Antibody recognition of peptidase M15A

The target is peptidase M15A from Bacillota. Its site combines loops and short helical stretches with a sheet that includes its C-terminal strand.

Target sequence: MNNIQISKNFKLKEFQCGDGGYQVRLDSQVLKKLQELREQTGRPVLINSGYRTPSYNQQVGGSPRSQHLLGKAADIMVPGMELESLARVAEGIGFGGIGIYRTFIHVDVRSEKVRWKG

The binder is an antibody Fv, with the starting sequence: VH: EVQLQQSGPGLVKPSQTLSLTCAISGDSVSTGGIAWNWIRQSPSRGLEWLGRTVYKLKWQNDYAVSVKSRITINPDTSKNQFSLQLNSVTPEDTAVYYCARETSESGHDKGNHALGVWGQGTMVTVSS VL: QAVVTQPASVSGSPGQSITISCTGTSSNIGEYYQVSWYQQHPGKAPKLIIYENKYRASGISYRFSGSKSGNTASLTISGLQAEDEANYYCSSYDGEISFGGGTKVTVL

Binder residues are labelled HC (heavy chain) or LC (light chain) and numbered sequentially along each chain, not by an antibody scheme. Unlabelled residues belong to the target. All structures and binding effects here are computed, not measured.

At the start, CDR-H2 rests against Q59 and V60, CDR-H3 reaches S66, H106 and W116, and the light chain lies along R115 to K117.

The first variant combines HC S106K, HC H113F and LC Y32G. HC S106 hydrogen-bonds to S63, and HC H113 grazes K117 and G118. LC Y32, in CDR-L1, packs against I98, I100, R115 and W116 and hydrogen-bonds to E91, while its backbone pairs with that of K117. The result is a large predicted loss, with no reliable binding arrangement. Removing the well-packed ring is a plausible cause, though the substitutions cannot be separated.

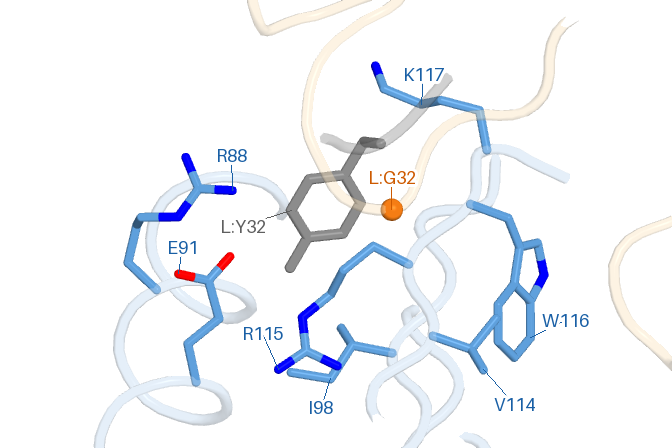
LC Y32G laid onto the earlier pose near E91, I98 and W116, with the old side chain gray, the new one orange and target residues blue. Each close-up shows one of several predicted models, with close polar atoms joined by dashes; only those that persist from model to model count as bonds in the text.

LC Y32R changes only that tyrosine, with its aromatic packing and its bond to E91. It is predicted to be harmful. Arginine keeps just the I100 contact and the backbone pairing, suggesting that a flexible, charged chain fills this partly hydrophobic spot less well than a ring.

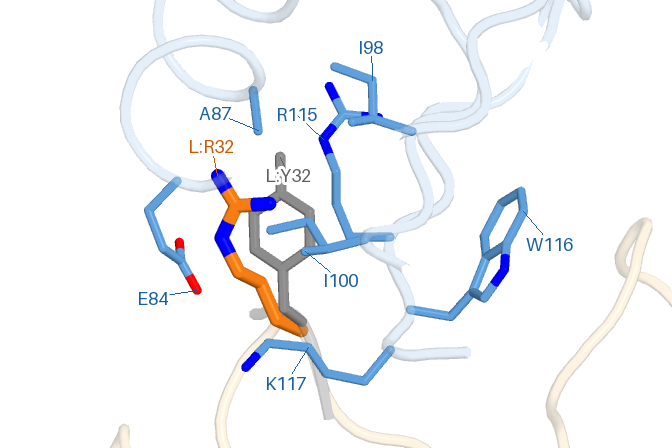
LC Y32R beside I98, I100 and W116.

Another variant joins HC H108S, HC D109V, HC G111Y and LC Y32L. HC H108 and HC G111 only brush the target, whereas HC D109, in CDR-H3, hydrogen-bonds to S66, Q67 and W116 and packs against H106. LC Y32 sits on I98 and I100. The variant is far less likely to bind, by the model, and has no dependable pose. Neither valine nor leucine can supply the side-chain hydrogen bonds it displaces, which may contribute.

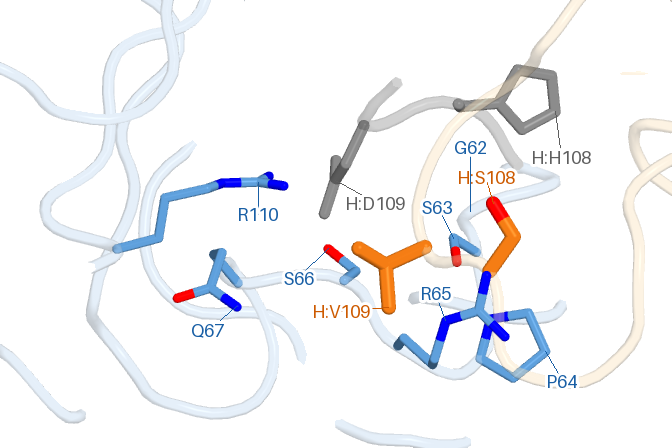
HC D109V and HC H108S laid onto the earlier pose near S63, S66, Q67 and R110.

LC Y33E replaces a CDR-L1 tyrosine that packs against K117. It is predicted to boost binding and becomes the running best. Glutamate retains the packing and adds a salt bridge to K117, so the benefit probably comes from matching the lysine's charge.

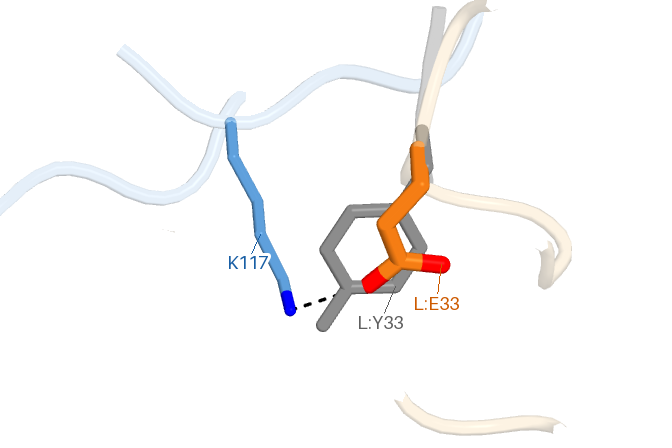
LC Y33E beside K117.

HC D109Q alters the aspartate that, in the running best, hydrogen-bonds to S66, Q67, Y101 and W116 and forms a salt bridge with R110, close to the like-charged D108. It is predicted to be harmless but no better, and is not kept. Glutamine hydrogen-bonds to H106 and packs on W116, while new salt bridges appear in the light chain. Relief from repulsion may help offset the lost bonds.

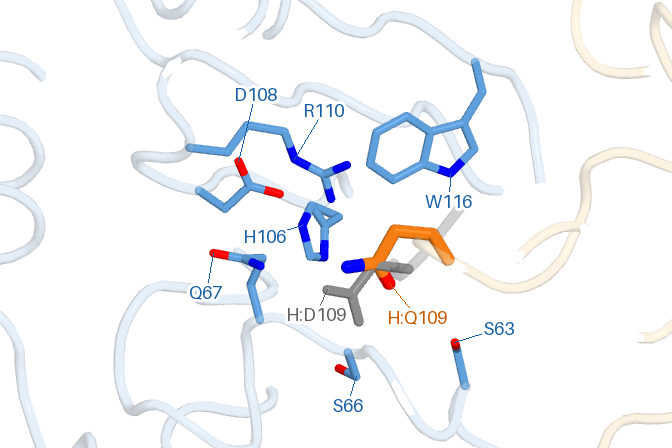
HC D109Q among S66, H106, D108 and W116.

LC E31L replaces a glutamate that forms a salt bridge with K113 and packs on R115, but lies near the acidic E91. The variant ranks about level and is set aside. Leucine keeps the R115 packing, and the loss of attraction and repulsion together may roughly cancel.

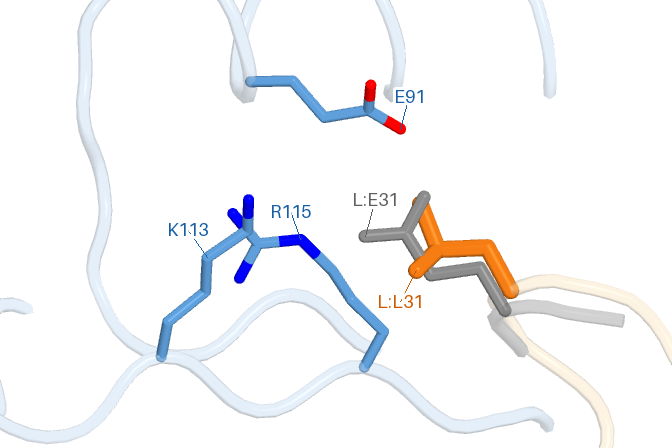
LC E31L near E91, K113 and R115.

HC G107D, HC K110D and LC Y93W come together. The backbone of HC G107 bonds to S63, HC K110 packs on V114 and W116, and LC Y93 lies against K117. Predicted binding is essentially unchanged, so the running best stands. HC D107 forms a salt bridge with R65, HC D110 bonds to Y101, and LC W93 adds a bond to the G118 backbone. However, HC D109 leaves its packing on S66 and H106 and approaches both R52 and the acidic D75, so the loop seems to trade one set of contacts for another.

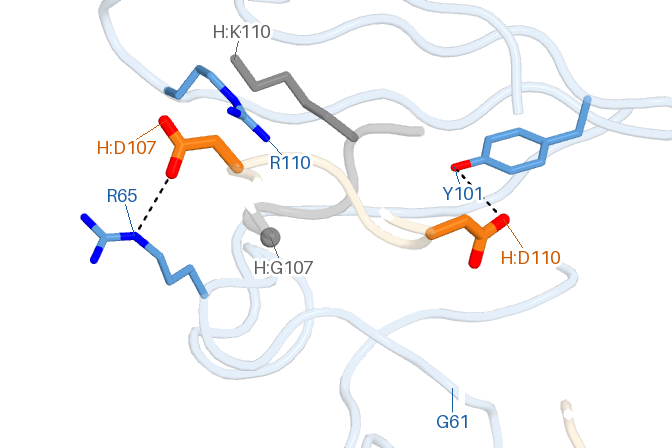
HC K110D and HC G107D near R65, Y101 and R110, with the old binder laid onto the new pose.

The next variant carries HC G32A, HC H108T and HC K110G. HC G32 skims Q58 and G61, HC H108 packs on R65 and bonds through its backbone to S63 and R110, and HC K110 rests on V114 and W116. This is a predicted gain, and all three substitutions enter the running best. HC T108 now packs on W116, HC D109 gains a bond to H106, and HC A32 and HC G110 make only slight contact. Smaller side chains may let CDR-H3 settle against W116, but no single substitution can take the credit.

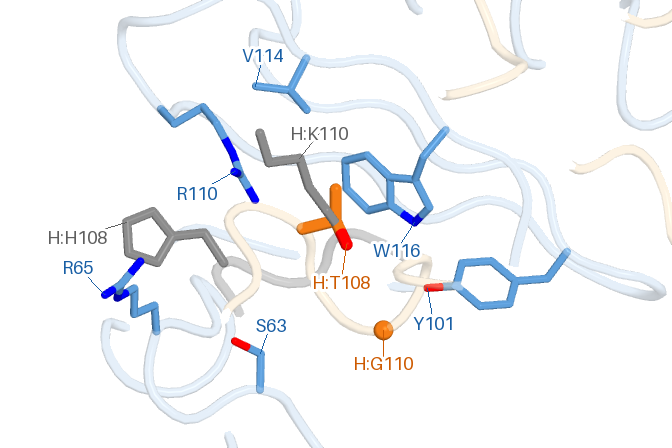
HC H108T and HC K110G near S63, R65, Y101 and W116.

HC G33S, HC K56N, HC D109A and LC D94E follow. HC G33 and HC K56 sit at the fringe, by G61 and V60. HC D109 holds its polar network around S66, H106 and R110, and LC D94 forms a salt bridge with K117. The set is predicted to be very harmful. HC S33 packs on G61, but HC A109 and LC E94 keep no stable contact, and HC L57 slips off V60. Losing polar anchors on both chains probably outweighs the small addition.

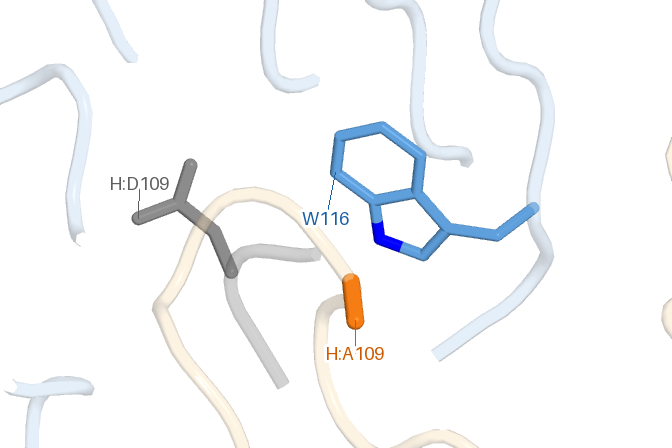
HC D109A near W116, with the old binder laid onto the new pose.

HC G107Y adds a side chain where glycine offers only a backbone bond to R110. It is predicted to be helpful and joins the running best. Tyrosine preserves that bond and packs against R65, although HC T108 and HC D109 lose bonds to S63 and H106. An aromatic face suits an arginine neighbour, which may explain the gain.

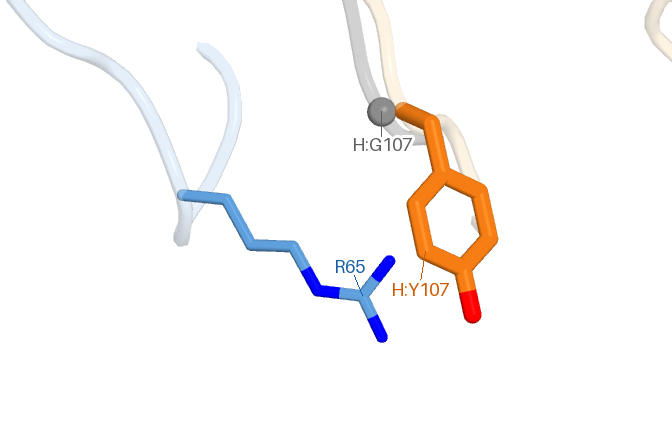
HC G107Y beside R65.

HC S106D, HC G110P, LC S27G and LC Y32Q are then combined. The two serines make only glancing contact, the HC G110 backbone bonds to Y101, and LC Y32 spans E91, I98 and I100. Predicted binding is greatly diminished. LC Q32 finds backbone partners in I98 and W116 but loses E91, HC P110 packs on Y101 without the hydrogen bond, and HC D109 loses its links to Q67 and R110. Both the missing ring and a stiffer CDR-H3 could be responsible.

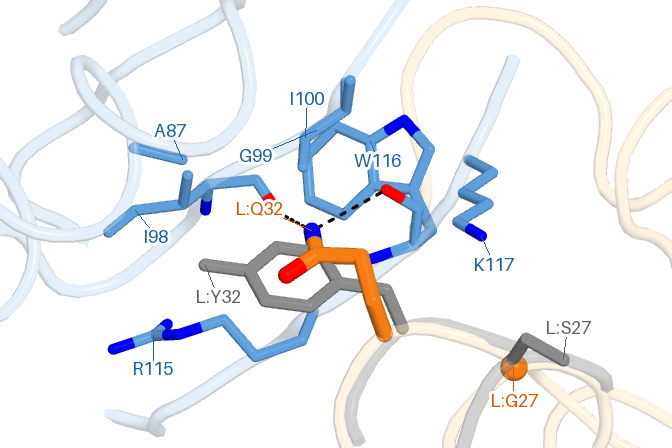
LC Y32Q and LC S27G, with I98, I100, W116 and K117 drawn.

HC V54I, HC E102K, HC S104I and HC N112Q all alter residues with no lasting target contact. The variant ranks higher and becomes the running best. The new residues also stay clear of the target, but HC H113 now bonds to the K117 backbone and packs on G118, while HC Y107 leaves R65. Direct contacts do not explain the gain, which may reflect a change in loop shape.

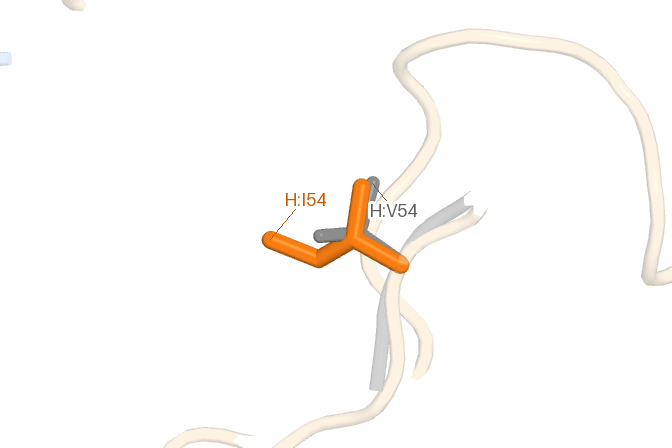
HC V54I, with no target residue close enough to be drawn.

HC A32S changes a CDR-H1 alanine that lightly touches Q58 through G61. It is predicted to be neutral and is not adopted. Serine hydrogen-bonds to the backbone of Q58, Q59 and G61, perhaps merely replacing bonds that water would make.

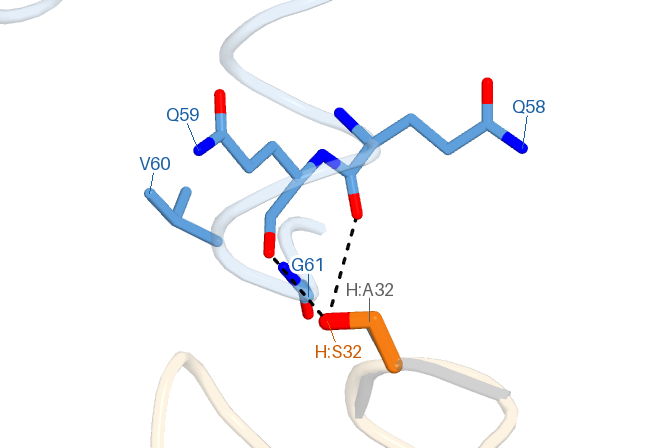
HC A32S beside Q58, Q59, V60 and G61.

HC K56Y, HC H113Q, LC E33Y and LC I97R form another variant. HC K56 grazes V60, HC H113 holds K117 and G118, LC E33 pairs with the charge of K117, and LC I97 has no stable contact. The variant ranks far lower. HC Y56 packs on V60, but HC Q113 and LC Y93 let go of the target's C-terminus, and LC Y33 offers K117 a hydrogen bond in place of the salt bridge. Reversing LC Y33E probably accounts for part of the loss.

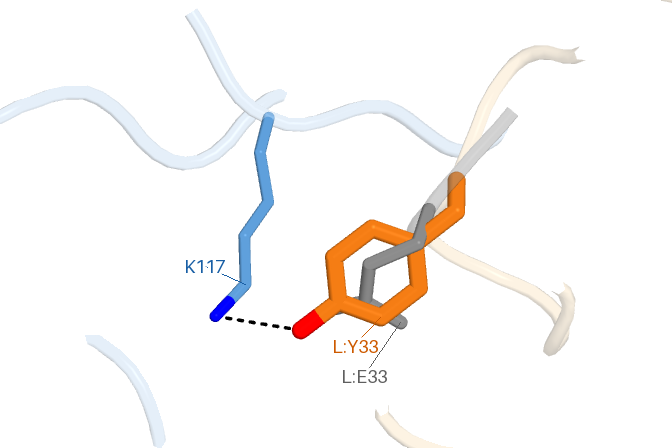
LC E33Y beside K117.

HC D109P, HC G110D, LC S27E and LC Y93L are tried together. HC D109 bonds to S66, Q67 and Y101, and LC Y93 packs on K117 and bonds to the G118 backbone. HC G110 and LC S27 are marginal contacts. The predicted loss is large. HC P109 touches only R65, LC L93 scarcely reaches K117, and HC H113 detaches. HC D110 bonds to Y101, apparently too little to compensate.

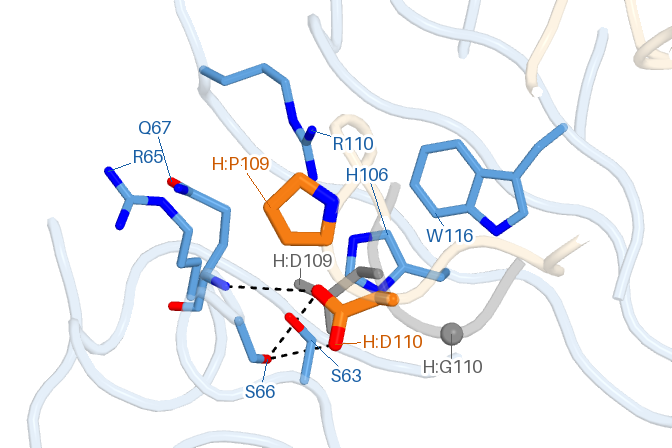
HC D109P and HC G110D near R65, S66, Q67 and W116.

LC Y32T replaces the tyrosine that bonds to E91 and packs on I98, I100 and R115 through K117. It is predicted to diminish binding. Threonine keeps the backbone pairing and the packing on W116 and K117, but appears too short to reach the isoleucines or E91.

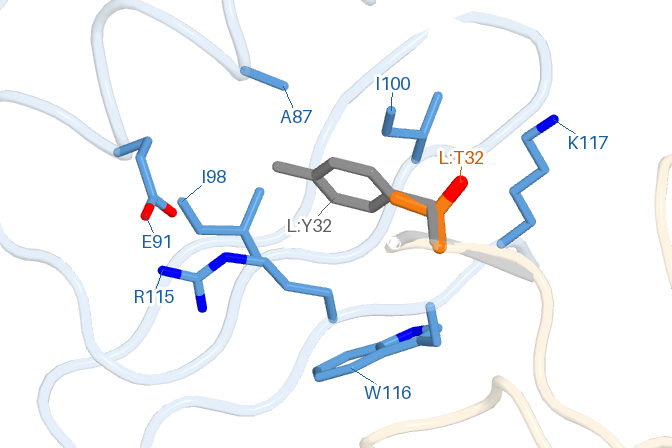
LC Y32T near E91, I98, I100 and W116.

The best design overall carries LC Y33E with HC G32A, V54I, E102K, S104I, G107Y, H108T, K110G and N112Q. It ranks far above the start, with a confidently predicted interface.

Final sequence: VH: EVQLQQSGPGLVKPSQTLSLTCAISGDSVSTAGIAWNWIRQSPSRGLEWLGRTIYKLKWQNDYAVSVKSRITINPDTSKNQFSLQLNSVTPEDTAVYYCARKTIESYTDGGQHALGVWGQGTMVTVSS VL: QAVVTQPASVSGSPGQSITISCTGTSSNIGEYEQVSWYQQHPGKAPKLIIYENKYRASGISYRFSGSKSGNTASLTISGLQAEDEANYYCSSYDGEISFGGGTKVTVL

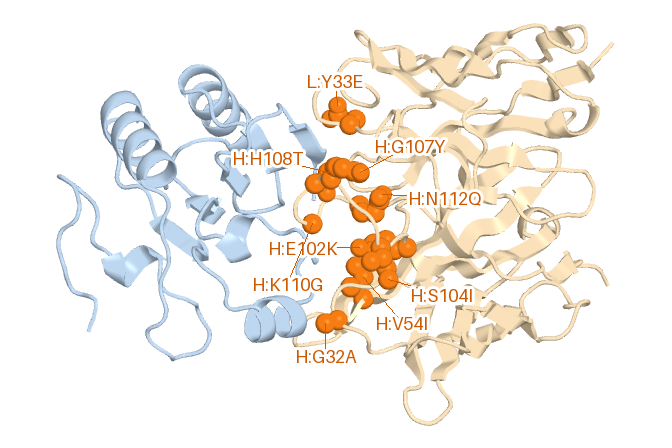
The whole final complex, with the target pale blue, the binder pale orange and side chains that differ from the start as orange spheres.

The predictions favor a binder that grips the target's C-terminal strand and the surface beside it. They favor tyrosine at LC 32, covering I98, I100 and W116 and bonding to E91; arginine and threonine each do worse there. Around K117 and G118, they favor acidic residues at LC 33 and LC 94, supported by an aromatic ring at LC 93 and histidine at HC 113. In CDR-H3, they favor tyrosine over glycine at HC 107, compact residues at HC 108 and HC 110, and a hydrogen-bonding side chain, aspartate or glutamine, at HC 109. HC L57 supplies packing on Q59 and V60.

The changes to avoid are removing the ring at LC 32, weakening the charge pairing with K117 and, on the evidence of combined substitutions only, placing a nonpolar residue at HC 109. Extra hydrogen bonds at the rim, as at HC 32, bring no predicted benefit by themselves.